Nanobody swaps against a DUF2188 domain-containing protein

Target, a DUF2188 domain-containing protein from Gammaproteobacteria: MSVIMKCTTKARIRILKGGWQVAEDDDESKYVKNLAVNLSIVGNEKNGYHLLMEPEGCFVADSHYESIAEAKEDASDSLGVKDSDWV

Starting nanobody, numbered sequentially along the chain, as is the target: QVQLVESGGGLVQPRGSLRLSCAASGFTVIEVYMSWYRQAPGKEREMVSTIIKGTNQKNYSDSVKGRFTISRDNAKNTVYLHMNSLKPEDTAVYYCNAEDEDFDPWGQGTQVTVSS

Computed backbone of the complex, before any changes:
Amino acid sequence: MSVIMKCTTKARIRILKGGWQVAEDDDESKYVKNLAVNLSIVGNEKNGYHLLMEPEGCFVADSHYESIAEAKEDASDSLGVKDSDWV
Amino acid sequence: QVQLVESGGGLVQPRGSLRLSCAASGFTVIEVYMSWYRQAPGKEREMVSTIIKGTNQKNYSDSVKGRFTISRDNAKNTVYLHMNSLKPEDTAVYYCNAEDEDFDPWGQGTQVTVSS
């Protein structure tokens, strides 16, 4: 799949046994770490688009969308990524 | 009454494909973290893929990313592992796992064998 755009941000990441998720705002667990997160949107119009999120030291997360706009919306909602952050 | 039943394993040639199924009962698959793990003889059980509760976020180990896809069918209360481009190194017993806090049931596993 072709890489369309990338960015990097920092986020509060809750470490799970089998992966990770973005920590809730009020999550005070010792399993929450502040990590750099590499993001990319890959794919094409025919097969759809994947938002890939990879916090430092964590497994890659992959969410599928029908449009780049939806993928960007997820990144914004989840990690606070702004449209101007993408390169 | 909590149960996870894996199926779909078998013998396959390299570069082949398989779909594993994990039918769950006694709980709802979208409400927990659902994972596939695998264990080859003499090795530790390792994470393969996880689908995050209540979301479409899916995590993959480096060894399977780009080749395997996890999916969830809420109507059937079933999780799938679609395995493509299979390699002999993928030979293992594959286990379905559900997790949430103190909830951690495991299935009995299904054997996948990729011939050399």

All structures and binding changes described here came from computer prediction, with nothing measured at the bench.

Mutant 1. T50S in CDR2 and E99D in CDR3 left the binder's predicted binding about on par with the starting design, which remained the running best. T50 had rested against target G18 and hydrogen-bonded to its backbone, while E99 had lain against target K17. Both shorter replacements only grazed those partners. Binder Y33, meanwhile, left target Q21 and formed hydrogen bonds to the backbone of G18 and G19, which may have made up for the losses.

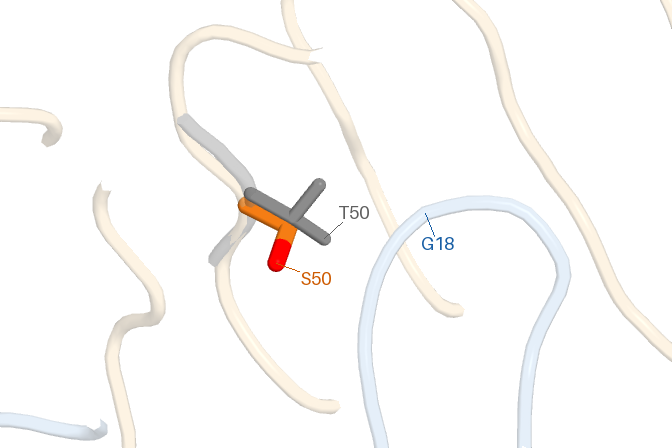
T50S beside target G18, with the old side chain in gray, the new one in orange and target residues in blue. The close-ups each come from a single predicted structure, whose polar contacts are dashed; the discussion ignores those that don't recur across predictions.

Mutant 2. Predicted affinity after Y33R in CDR1 and D104A in CDR3 stood below that of the running best. Y33 had leaned on target L16 and Q21, hydrogen-bonding to the latter, and D104 had formed a salt bridge with target K17. The mutant could not be placed reliably on the target. Adding a positive charge and removing a negative one near a lysine was plausibly unfavorable, though the two effects could not be separated.

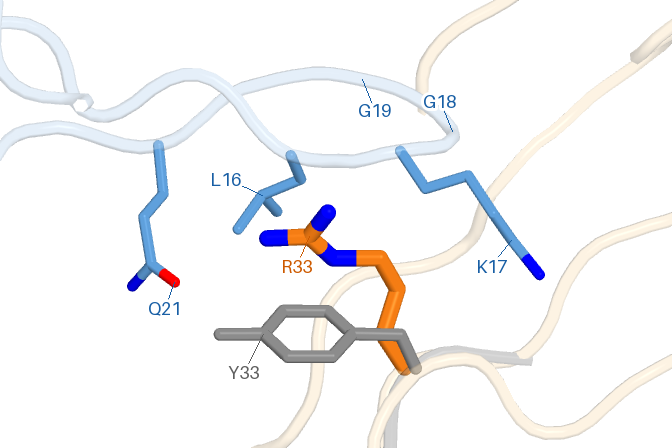
Y33R laid onto the earlier design's pose, with target L16, K17, G18, G19 and Q21.

Mutant 3. With Q57R in CDR2 and N97S in CDR3, the modelled grip on the target was looser than before. Q57 had hydrogen-bonded to the backbone of target W20 and nestled against W20 and A61, whereas N97 had only brushed target K17. No dependable binding arrangement emerged. Arginine may have fitted poorly against those strand residues, or serine may have been too short to be useful near the lysine.

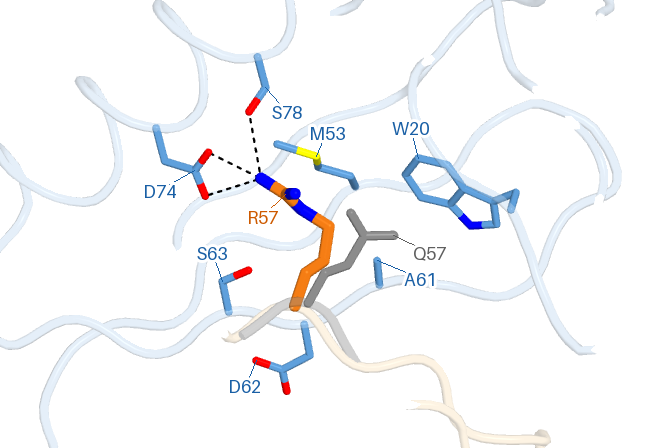
Q57R among target W20, M53, A61, D62 and S63.

Mutant 4. In the mutant carrying K58T in CDR2 and E99D, predicted recognition of the target was poorer than in the running best. K58 had made a backbone-to-backbone hydrogen bond with target D62, and E99 had touched target K17. The position of the mutant on the target was uncertain. E99D had been tolerated alongside T50S, which cast some suspicion on K58T without isolating it.

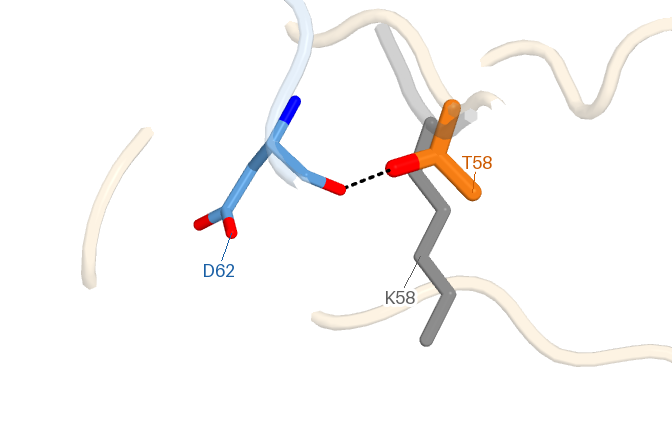
K58T next to target D62.

Mutant 5. N59M in CDR2 was expected to come out ahead of the running best, and it was carried forward. The asparagine had only skimmed the target around G18 to W20 and F59 to A61. Methionine settled against target G19, W20, F59 and A61, and its flexible, nonpolar side chain probably suited this aromatic patch better than a short amide. Binder E99 also gained a salt bridge and a hydrogen bond to target K17, and binder W106 came to rest against that lysine. The gain came despite binder Q57 losing its hold on target W20 and binder Y60 its backbone bond to target V60.

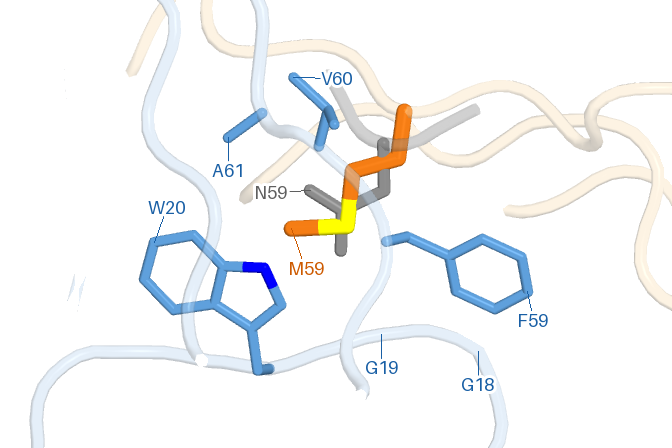
N59M with target G18, G19, W20, F59, V60 and A61.

Mutant 6. N56M in CDR2 together with N97W made the binder's predicted binding inferior to that of the running best. Position 56 stayed in marginal contact with target D62 and S63. N97, which by now hydrogen-bonded to target K17, became a tryptophan that lay against the lysine without that bond. Binder E99 lost its hold on K17, salt bridge included, suggesting that the large ring disturbed the polar groups gathered there.

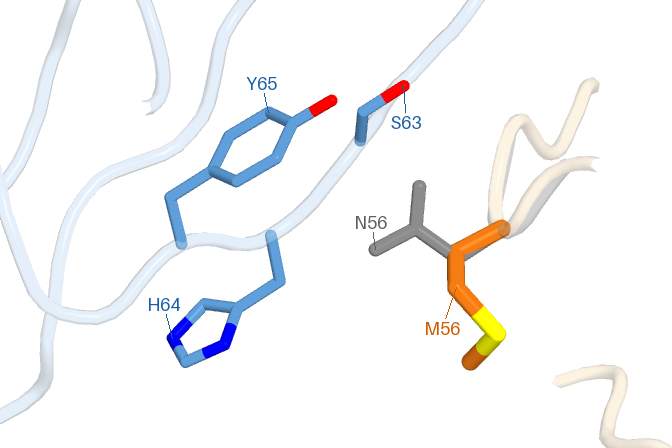
N56M near target S63, H64 and Y65.

Mutant 7. Computed affinity after Q57I and K58S fell below that of the running best. Q57 had been in light contact with target M53, A61, D62, S63, D74 and S78, and K58 had supplied the backbone bond to D62. The prediction did not settle on a trustworthy complex. Changing both neighbors may have unsettled the stretch of CDR2 that met the target strand, but neither swap could be blamed individually.

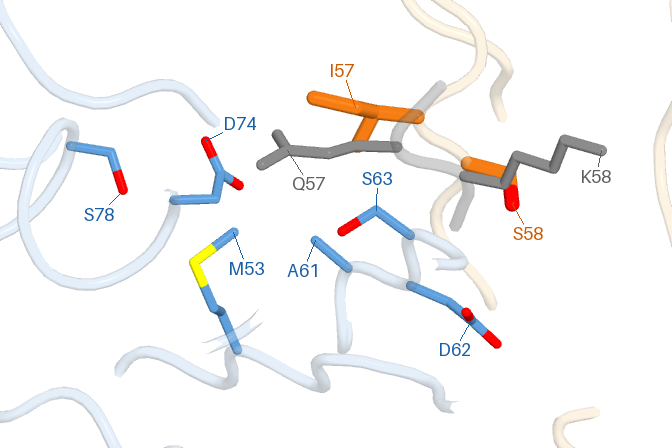
Q57I and K58S with target M53, A61, D62, S63, D74 and S78.

Mutant 8. With Y33D and the CDR3 swap E101R, the predicted grip was looser than before. The tyrosine had rested on target L16, whereas aspartate scarcely reached L16 or Q21. E101 had formed a salt bridge with target R14, and the arginine replacing it found no lasting partner. A charge beside the leucine, or repulsion between the two arginines, could each have contributed.

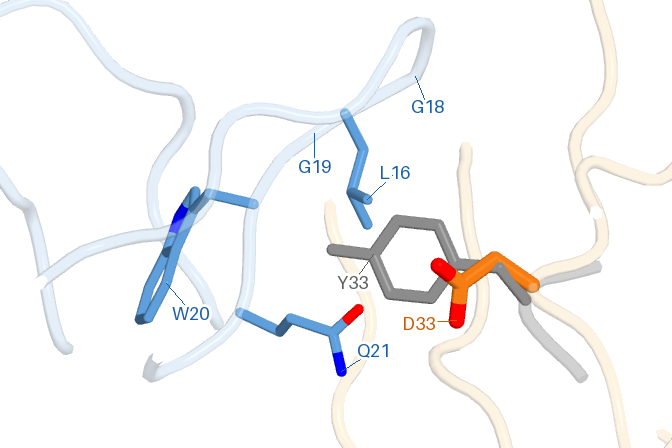
Y33D with target L16, G18, G19, W20 and Q21.

Mutant 9. In the D104S mutant, modelled recognition of the target was about equal to that of the running best, and the swap was not kept. The salt bridge from D104 to target K17 gave way to a hydrogen bond from serine, and binder E99 lost its salt bridge to the same lysine. In this background, neutral polar contacts to K17 apparently served about as well as charged ones.

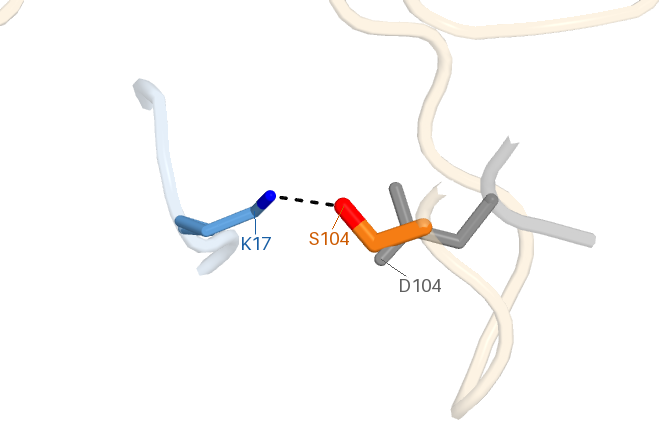
D104S beside target K17.

Mutant 10. K58S on its own was expected to finish behind the running best. Serine retained the backbone bond to target D62, so that contact did not explain the drop. The only bond lost was elsewhere, between binder E99 and the backbone of target K17. Lysine may have helped through general attraction to the acidic target or by supporting the shape of CDR2.

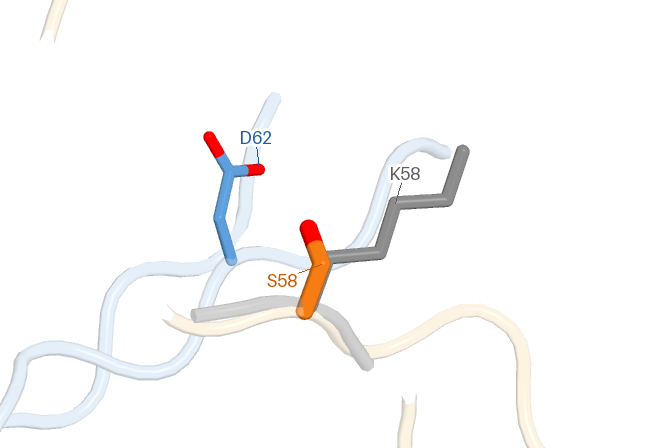
K58S next to target D62.

Mutant 11. N97Q made the binder inferior to the running best in predicted binding. The same amide on a side chain one carbon longer no longer hydrogen-bonded to target K17 and hardly met it. Binder E99 lost its salt bridge to K17 while gaining a bond to the backbone of target G18, and binder W106 lost its contact with the lysine. The site seemed to depend on the exact reach of asparagine.

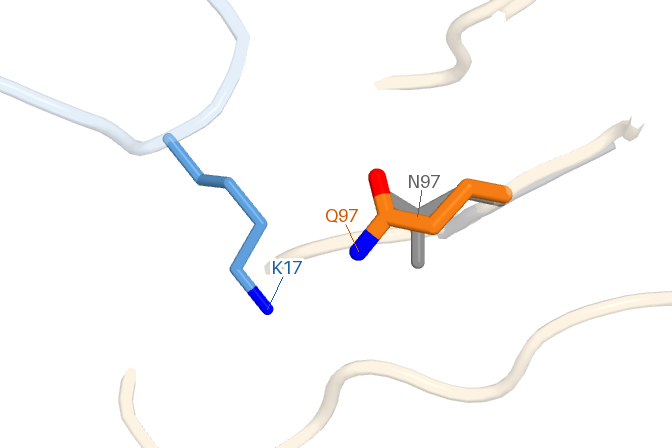
N97Q beside target K17.

Mutant 12. Predicted affinity after T55K in CDR2 and E101P rose above that of the running best, and both swaps were kept. T55 had made no consistent contact, but lysine reached target D74 to form a salt bridge, and binder Q57 gained a hydrogen bond to target S63. Proline gave up the salt bridge from E101 to target R14, so that pairing was evidently dispensable here. The benefit could have come from the new charge pair, from a stiffer CDR3, or from both.

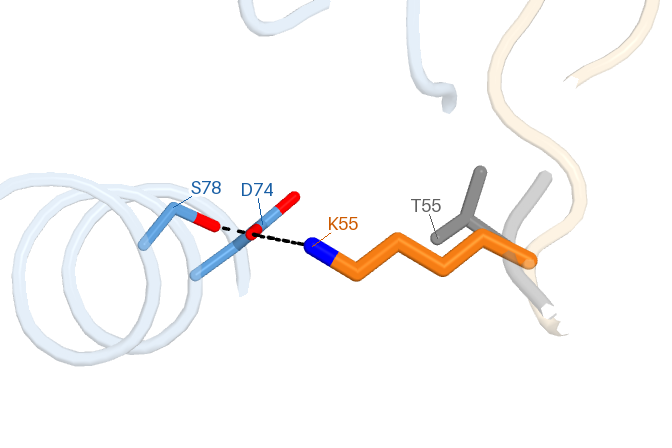
T55K with target D74 and S78.

Mutant 13. With T50N and M59S, the modelled grip was far looser than before, and no credible docking was found. T50 had hydrogen-bonded to the backbone of target G18, and M59 had covered target G19, W20, F59 and A61. A small polar serine was unlikely to replace methionine on that patch, although the altered shape at position 50 may have added to the damage.

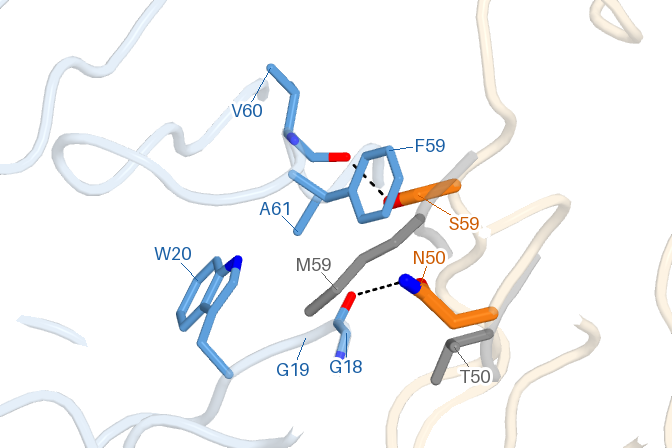
M59S and T50N with target G18, G19, W20, F59, V60 and A61.

Mutant 14. In the mutant combining K58S and M59N, predicted recognition was far poorer than in the running best. K58 had bonded to the backbone of target D62 and M59 had occupied the patch around target W20 and F59, but the mutant had no well-defined place on the target. The pair repeated a swap that had been unfavorable alone and undid one that had been favorable alone, so both probably contributed.

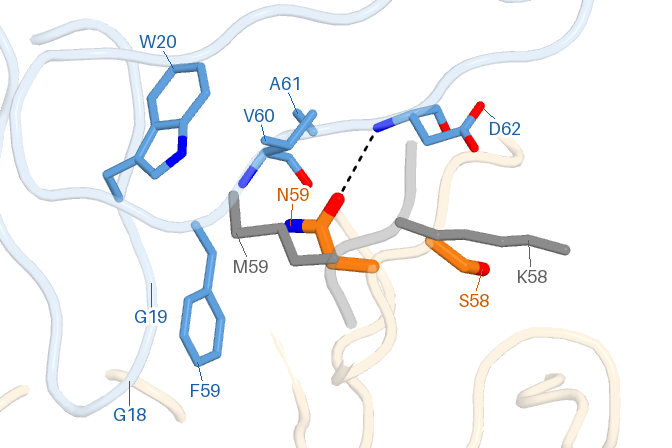
M59N and K58S with target G18 to W20 and F59 to D62.

Mutant 15. Y33N with the CDR3 swap D100G was expected to come out far ahead of the running best, and both were carried forward. Asparagine kept the hydrogen bond to target Q21 while giving up the ring's packing against L16 and Q21. Neither residue at position 100 engaged the target consistently. Binder K55 lost its salt bridge to target D74, and binder Q57 its bond to target S63, so the contacts did not account for the gain. Less bulk at 33, or a more flexible and less acidic CDR3, may have let the binder seat better.

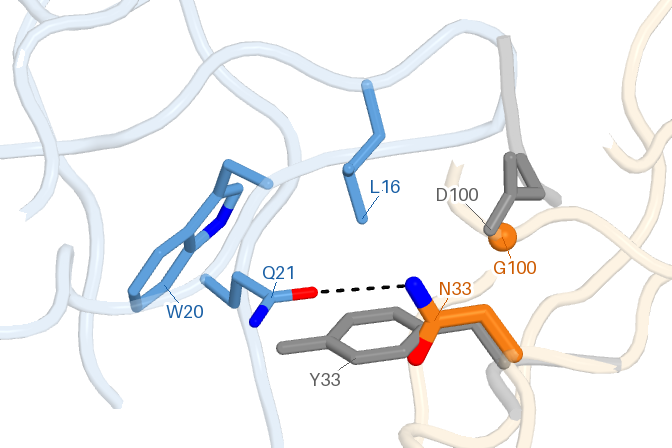
Y33N and D100G, shown with target L16, W20 and Q21.

Mutant 16. K58Y left the binder's predicted binding inferior to that of the running best. The backbone bond to target D62 survived, and binder K55 even regained its salt bridge with target D74, so the contacts again offered no explanation. Since a small and a large neutral side chain had each done worse than lysine, its charge or flexibility probably mattered.

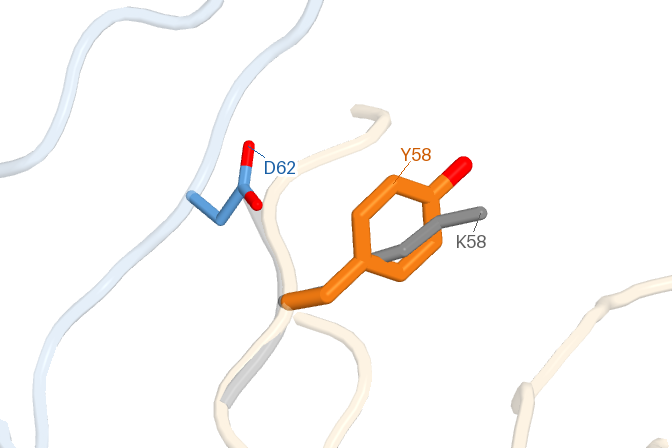
K58Y next to target D62.

Mutant 17. Computed affinity after the CDR2 swaps I52F and N56D stood far below that of the running best. I52 had just brushed target L16 and W20, and phenylalanine pressed against W20. Aspartate remained at the fringe of target D62 and S63, and also grazed H64. Binder N33 lost its bond to target Q21, and binder E99 its bond to the K17 backbone. The ring may have displaced these contacts, or the new acid may have been repelled by D62.

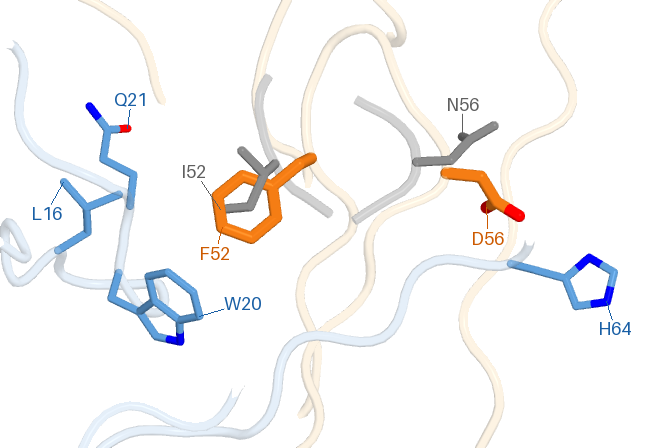
I52F and N56D with target L16, W20, Q21 and H64.

Mutant 18. With T50A and D104S, the predicted grip was far looser than before. Alanine lacked the hydroxyl that had bonded to the backbone of target G18, and this time S104 made no lasting contact in place of the K17 salt bridge. Binder N97 and E99 lost their hydrogen bonds to K17, and binder M59 lost contact with target F59, which binder S61 now touched. D104S had been tolerated in an earlier background, so T50A or the combination was the likelier cause.

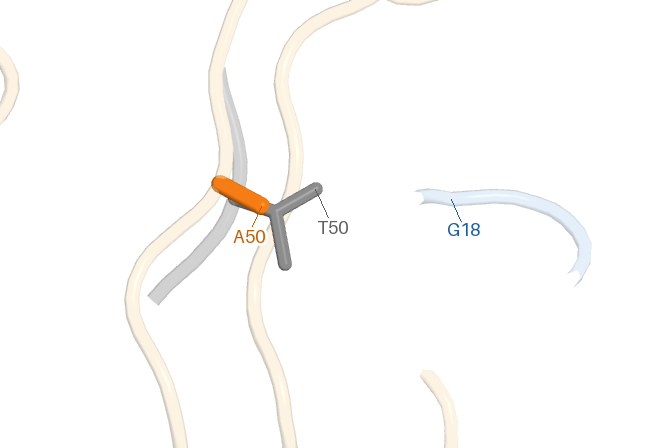
T50A beside target G18.

Mutant 19. In the mutant with S35R in CDR1 and I52L, modelled recognition was far poorer than in the running best. Arginine lay against target G18, which serine had only grazed, and leucine met target Q21 where isoleucine had skimmed L16 and W20. The salt bridge from binder K55 to target D74 returned, but binder Y37 lost its packing against target K17, and N97 and E99 lost their hydrogen bonds to it. A long, positive side chain so near that lysine may have crowded or repelled it, though I52L was not tested separately.

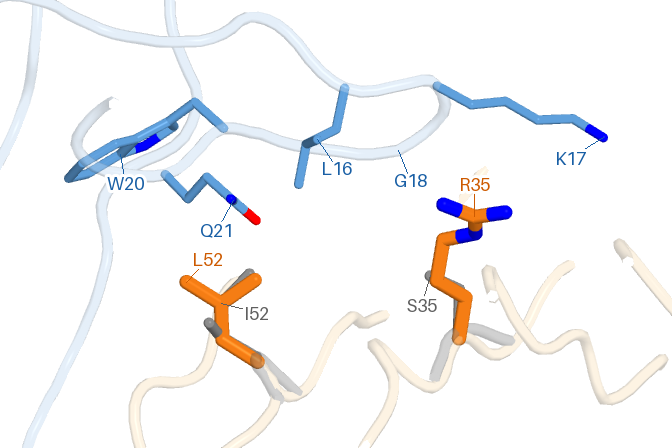
I52L and S35R with target L16, K17, G18, W20 and Q21.

The best design overall was mutant 15, which carried Y33N, T55K, N59M, D100G and E101P. It was predicted to bind far better than the starting nanobody, with a confidently modelled interface.

Final sequence: QVQLVESGGGLVQPRGSLRLSCAASGFTVIEVNMSWYRQAPGKEREMVSTIIKGKNQKMYSDSVKGRFTISRDNAKNTVYLHMNSLKPEDTAVYYCNAEGPDFDPWGQGTQVTVSS

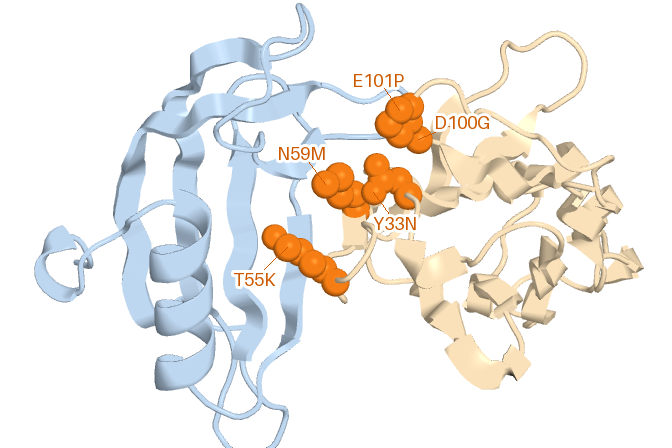
The whole final complex, with the target in pale blue, the binder in pale orange and the side chains that differ from the start as orange spheres.

The predictions favored a binder that enclosed the target's K17–G18 loop. Binder N97 hydrogen-bonded to K17, E99 and D104 supplied negative charge, and Y37 and W106 lay against it, while Y37 and T50 bonded to the loop's backbone. Position 97 did best as asparagine. Position 50 did best with a small hydroxyl-bearing side chain, though serine was tolerated there even without the bond to G18. Individual salt bridges to K17 appeared replaceable, but mutants that lost hydrogen bonds to it consistently fared worse.

The second anchor was the largely nonpolar patch of target G19, W20, F59 and A61. It favored methionine at binder position 59, the only gain traced to a single swap, with binder M47 also covering F59 and Q57 resting on A61. Next door, position 58 paired with the backbone of target D62 and did best as lysine. The favored design also had a small neutral amide at 33 facing target Q21, along with K55, G100 and P101, although these arrived in pairs and their separate worth remained unknown.

The predictions argued against short polar residues at binder position 59, longer side chains at 97 and replacing K58. On the weaker evidence of paired swaps, they also disfavored a charge at 33, arginine at 35, alanine or asparagine at 50, an acid at 56 and changes to I52 or Q57. Salt bridges to target R14 and D74 were not needed in the best design, and new contacts elsewhere did not compensate for a disturbed hold on K17.